User: The target is the restriction system protein Mrr-like N-terminal domain-containing protein from Actinomycetes.

Target sequence: MTRRQDLAGLIPKILRSEQAGAPLSIRDLYRAVERDHPHLVDDELEVSTGAVRWKHEFRWELETLVVKGEVKRRKDLGRGVYSL

Starting minibinder: GKKTLRVNAIVKLPSGEEVPVSLFVEQEDDDAANSFFPDAERNVEVMLELKGERAALFVRYRGKEHEFPLPFEDGATLTVDVTIDGDDATLEIL

The predicted pose of the binder on its target:
């Protein structure tokens, strides 16, 4: 299993359990990964924009889940907010 | 205020098929802003990312990611050609 596959599986689990399933910001999602899954965190690697690579991979998987309809982008609650 | 970038791309696949992509990103804070274009039928995913004063286009084809730093100027529109050839990819700014 690749890190991207691990992150893809983790996102719905975080959205279900964190804050009793309340909608979460992207920063809330990062914090949950950093707190509970530090083995997936590698802040030393960056993509060419200077963004941290694991967060870049996280955003790829998050957007994929949104397109599939498995995660909702909650524009009604603000930019960068997501829920199941 | 808000920084923006638009990228209009043609992704040319090894088959010769062309996938037109238009992405627009607006950055409202210091974290990276992304715009995402999926095409599952062709196994093509494209992401435009803007963070600070840096931009990049990421193209994934059949699971392989290619990264292309782009020049950034607030409010610009870039037109690019991306050519995928086997495991390699190139980007030309028009």
């Amino acid at each position: 299993m690749t890190r991207r596959q691990d992150l893809a599986g983790l996102i719905p689990k975080i959205l279900r359990s964190e804050q009793a399933g309340a909608p979460l910001s992207i920063r809330d999602l990062y914090r949950a990964v950093e707190r509970d899954h530090p083995h997936l965190v590698d802040d030393e690697l960056e993509v060419s924009t200077g963004a941290v690579r694991w967060k870049h991979e996280f955003r790829w998987e998050l957007e994929t889940l949104v397109v599939k309809g498995e995660v909702k982008r909650r524009k009604d609650l603000g930019r960068g907010v997501y829920s199941l | 205020g808000k920084k923006t970038l638009r990228v209009n791309a043609i992704v040319k696949l090894p088959s010769g098929e062309e996938v037109p992509v238009s992405l627009f990103v607006e950055q409202e804070d210091d974290d990276a802003a992304n715009s995402f274009f999926p095409d599952a039928e062709r196994n093509v995913e494209v992401m435009l990312e803007l963070k600070g004063e840096r931009a990049a286009l990421f193209v994934r084809y059949r699971g392989k990611e290619h990264e292309f730093p782009l020049p950034f100027e607030d409010g610009a529109t870039l037109t690019v050609d991306v050519t995928i050839d086997g495991d390699d990819a190139t980007l030309e700014i028009l």

All structures and binding changes here are computed, not measured. What does E67→K do to the binder?

Expert: The modelled interaction gets much weaker. Binder E67 lies against target V47 and S48, hydrogen-bonds to S48, including its backbone, and forms a salt bridge with R53. With lysine, no reliable binding arrangement emerges. A positive charge facing R53 is the likely problem. The starting design remains the incumbent.

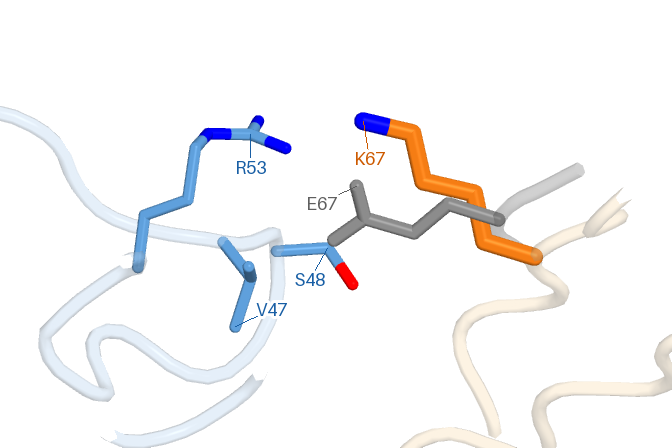
E67→K beside target V47, S48 and R53, with the old side chain gray, the new one orange and target residues blue. Here and below, any dashes link polar atoms that lie close in one sampled model; the text counts only contacts that most of the models share.

User: What about A56→K?

Expert: This mutant comes out far behind in the prediction and is dropped. Binder A56 sits on a strand, just grazing the target loop at S48 and T49. The lysine version cannot be placed on the target with confidence, perhaps because a long side chain has no room there.

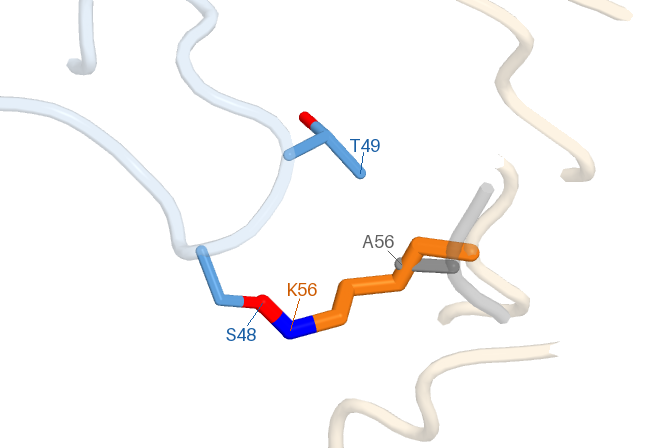
A56→K with target S48 and T49.

User: And N34→S?

Expert: Predicted binding is about the same, so N34 stays. Serine keeps the asparagine's hydrogen bond to target R59 but no longer rests against it, and binder E65 loses its salt bridge to target R4. Neither loss seems costly here.

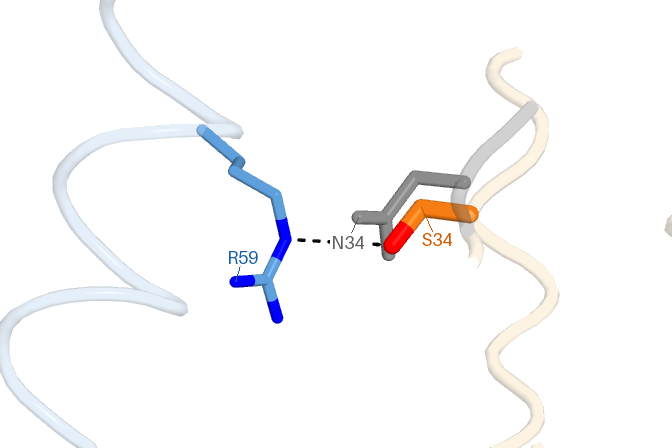
N34→S with target R59.

User: How does R60→M fare?

Expert: The modelled interaction gets much stronger, and this mutant becomes the incumbent. Binder R60 forms a salt bridge with target E61 and touches W60, but it also presses its positive charge close to target R4. Methionine gives up the bridge while keeping contact with R4 and W60, and binder E65 gains a salt bridge to target R53. Relief of the repulsion probably outweighs the lost pairing.

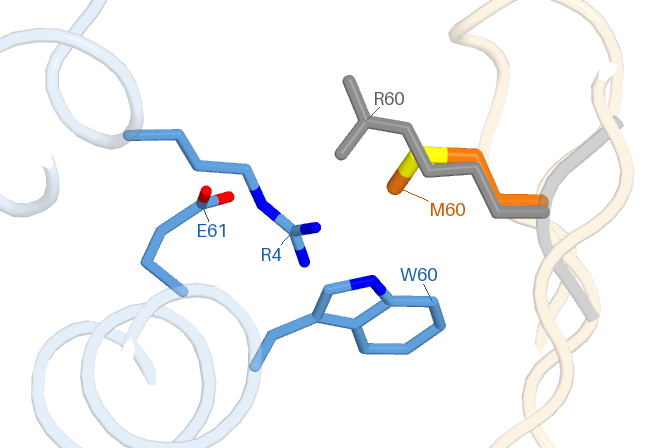
R60→M with target R4, W60 and E61.

User: What happens with N34→W?

Expert: It comes out ahead in the prediction and is carried forward with M60. Tryptophan trades the hydrogen bond to target R59 for one to E63 and lies against both residues. Its broad ring plausibly covers their long side chains well enough to offset binder F36 losing touch with target T64.

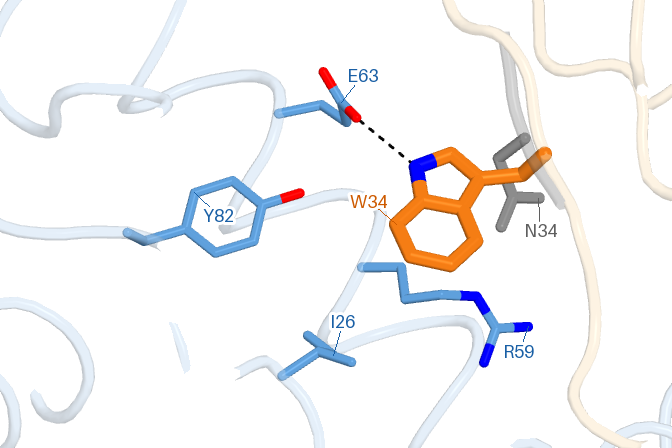
N34→W with target I26, R59, E63 and Y82.

User: And A32→K?

Expert: The modelled interaction weakens, so alanine stays. From its binder loop, A32 only brushes target A51 and R59. Lysine makes fuller contact with both but brings its positive charge close to R59, which likely costs more than the contact earns.

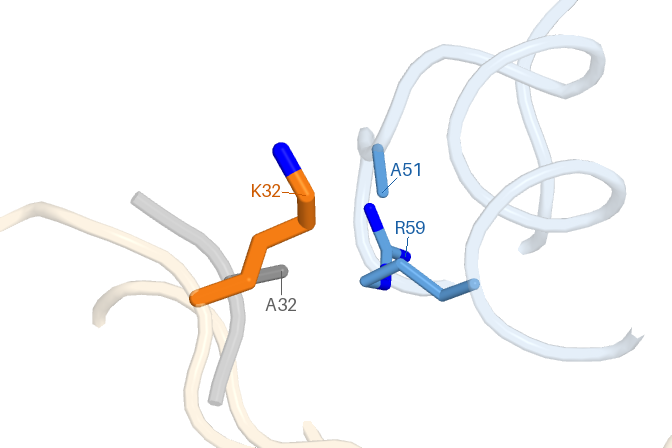
A32→K with target A51 and R59.

User: What does D31→E do?

Expert: The prediction hardly moves, and the incumbent stands. In the incumbent's model, this binder loop aspartate only skims target R27. Glutamate keeps the charge and reaches Y30 too, but both contacts are faint.

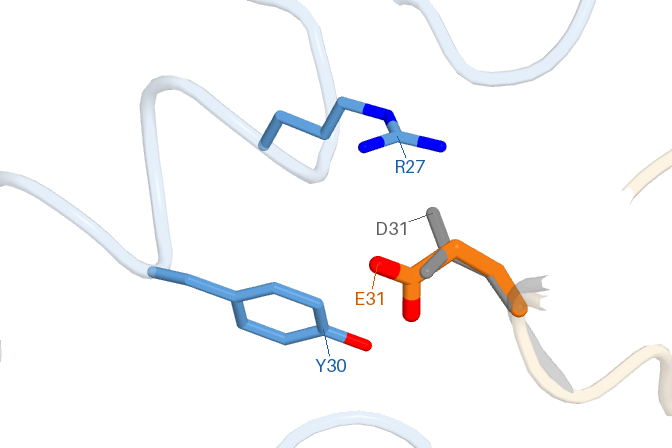
D31→E with target R27 and Y30.

User: How about E67→T?

Expert: The mutant falls behind in the prediction and is set aside. Threonine only grazes target S48, giving up glutamate's hydrogen bonds there, its contact with V47 and its salt bridge to R53. Binder R54 also loses a hydrogen bond to the backbone of target T49, and binder P69 loses contact with S48. Together with the lysine result, this suggests the position needs glutamate's reach and negative charge.

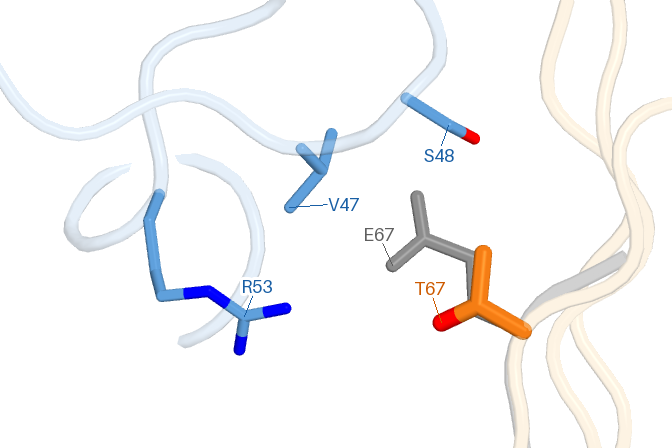
E67→T with target V47, S48 and R53.

User: What about W34→P?

Expert: The modelled interaction gets weaker, so W34 is kept. Proline still touches target R59 but loses both the contact and the hydrogen bond with E63. It also lacks a backbone NH, which may unsettle the binder strand it sits in.

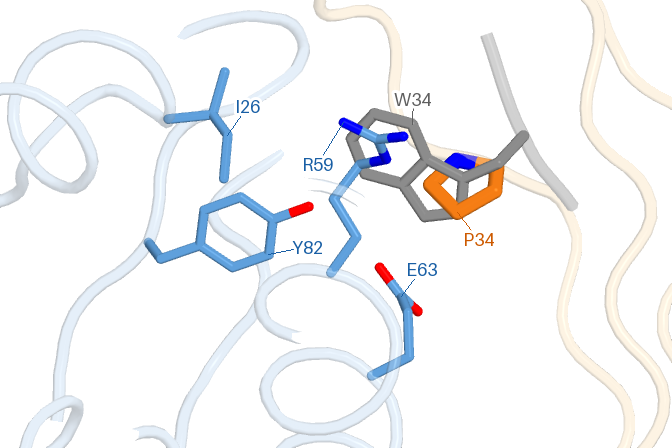
W34→P with target I26, R59, E63 and Y82.

User: And E28→D?

Expert: It comes out level in the prediction and is not adopted. The shorter acid in this binder loop no longer lies against target R79 but preserves their salt bridge, so length appears to matter little.

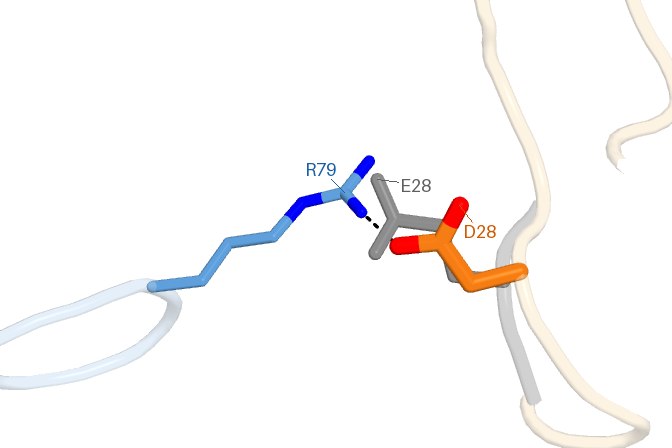
E28→D with target R79.

User: What is the effect of A56→F?

Expert: The modelled interaction becomes far weaker, and the mutation is rejected. Phenylalanine presses on target S48 and T49, which alanine only grazes. Binder F58 gains contact with T49, and binder E26 a salt bridge to target R79. However, binder E67 loses its contact with V47 and its bond to the S48 backbone, while binder R54 loses its bond to the T49 backbone. The ring seems to disturb its neighbors' hold on the target loop.

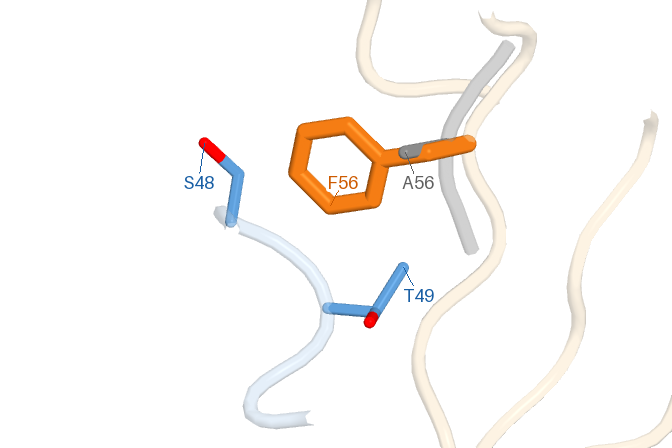
A56→F with target S48 and T49.

User: And A56→L?

Expert: Leucine lands far behind the incumbent in the prediction. It reaches target V47 and T49, but binder E49 no longer rests against T49, nor binder P69 against S48. Charged, aromatic and aliphatic replacements all do badly, which points to size as the problem. A56 stays.

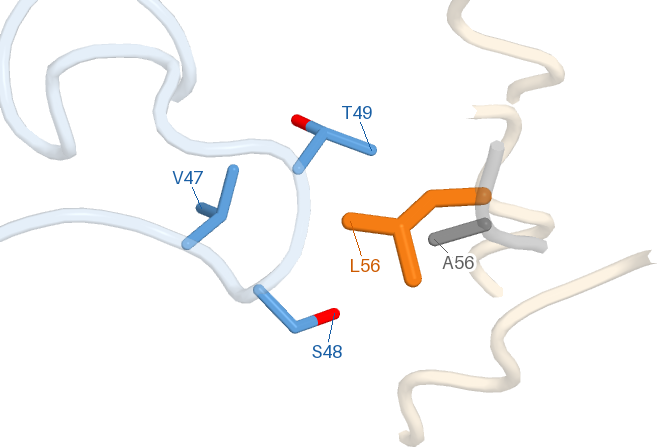
A56→L with target V47, S48 and T49.

User: How does E45→S do?

Expert: There is no real change in predicted binding, so E45 remains. Serine still touches target W60 but drops glutamate's hydrogen bond to it. Binder E65 picks up a hydrogen bond to W60, and binder E26 pairs with target R79, which may compensate.

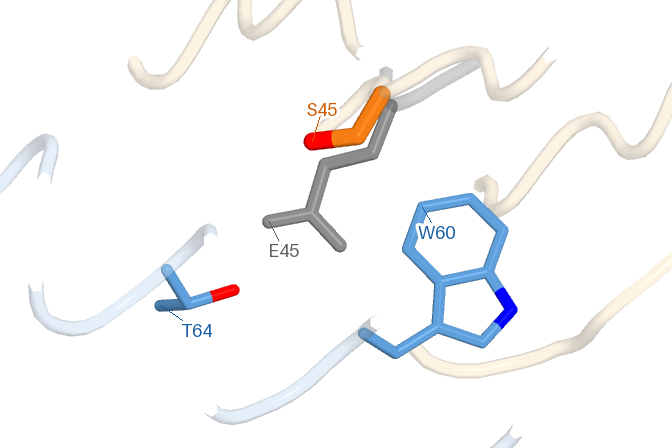
E45→S with target W60 and T64.

User: What about P38→M?

Expert: The modelled interaction strengthens, making this the new incumbent. Binder P38 touches only target V67, whereas methionine spans T64 and V67, and binder F36 regains its contact with T64. Fuller nonpolar coverage of this target helix probably explains the gain, although binder R54 loses its hydrogen bond to the backbone of target T49.

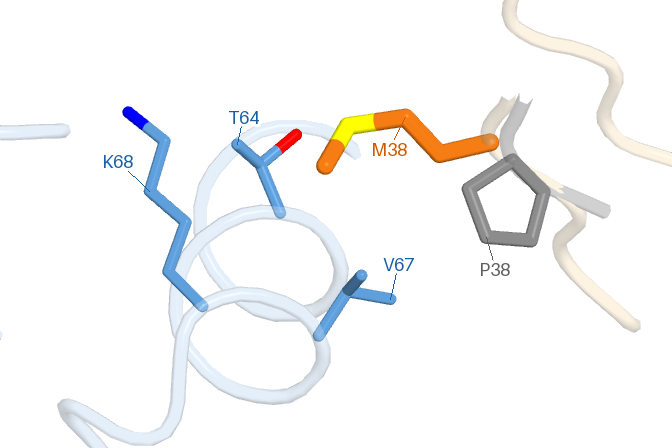
P38→M with target T64, V67 and K68.

User: And E49→R?

Expert: This one comes out far behind in the prediction, so E49 is retained. The glutamate rests against target T49, hydrogen-bonds to it and forms a salt bridge with R59. Arginine makes only glancing contact with target T49, A51, H56 and R59. Binder K51 also loses target G50 and A51, and binder D31 loses a salt bridge to target R27. Reversing the charge beside R59 likely loosens this whole region.

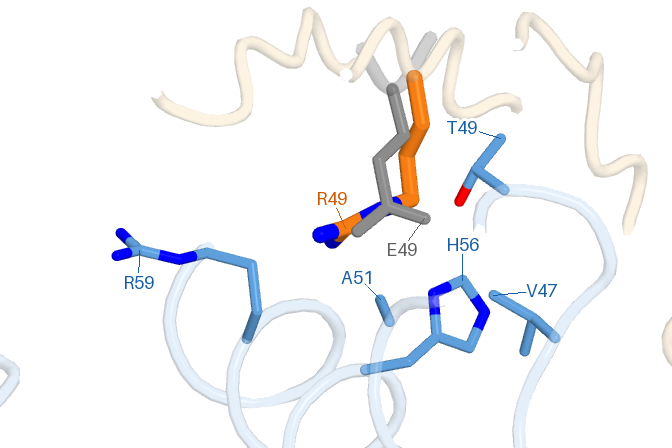
E49→R with target V47, T49, A51, H56 and R59.

User: What does M60→E do?

Expert: The modelled interaction is essentially unchanged, and M60 stays. Methionine lies against target R4 and W60. Glutamate forms a salt bridge with R4 and a hydrogen bond to W60, which it still touches. Meanwhile, binder E65 loses its bridge to R4, binder E67 its bridge to target R53, and binder M38 its contact with target T64. These changes appear to cancel. Since neutral and acidic residues do equally well, the earlier gain here probably comes from removing arginine's positive charge.

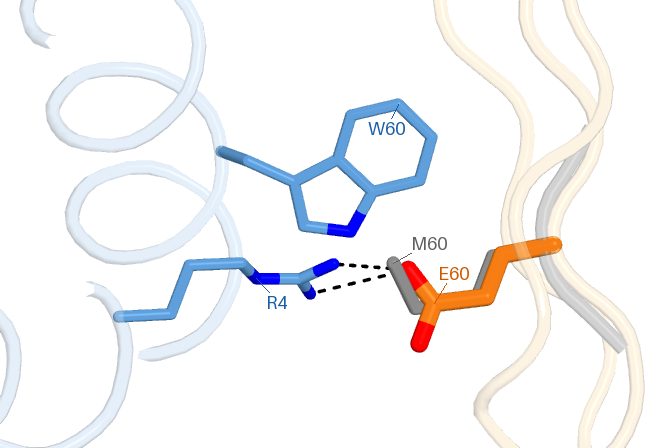
M60→E with target R4 and W60.

User: Which design is best overall?

Expert: The incumbent carrying R60→M, N34→W and P38→M comes out far ahead of the start in the prediction, with a confidently modelled interface.

Final sequence: GKKTLRVNAIVKLPSGEEVPVSLFVEQEDDDAAWSFFMDAERNVEVMLELKGERAALFVMYRGKEHEFPLPFEDGATLTVDVTIDGDDATLEIL

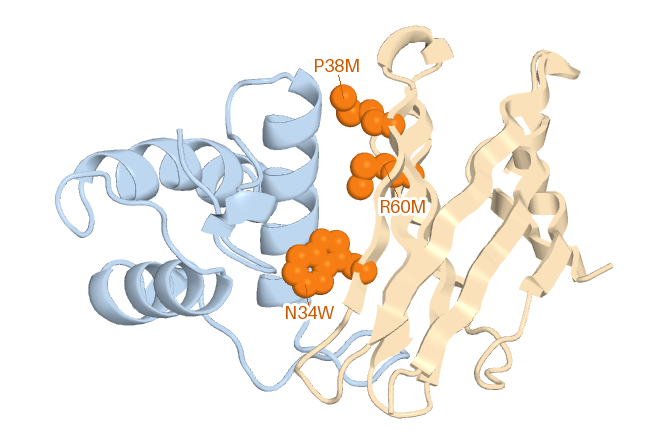
The final complex, with the target pale blue, the binder pale orange and side chains that differ from the start as orange spheres.

User: What does this target want from a binder?

Expert: The predictions favor acids facing its arginines and broad side chains along its helix. Binder E49 and E67 appear to anchor the interface, each joining the target's V47–A51 loop to an arginine, R59 and R53 respectively. Between them, binder position 56 needs to stay small, like alanine.

Along the helix, the predictions favor tryptophan at binder position 34, over target R59 and E63, and methionine at 38, over T64 and V67. Methionine or glutamate suits binder position 60, beside target R4. Binder F36, M47 and F58 surround target W60, and binder E65 pairs with target R4 and R53, though none of these is tested by mutation. Binder positions 28, 31 and 45 tolerate the substitutions tried.

The things to avoid are positive charge at binder positions 32, 49, 60 and 67, bulk at 56, a short neutral side chain at 67 and proline in place of W34.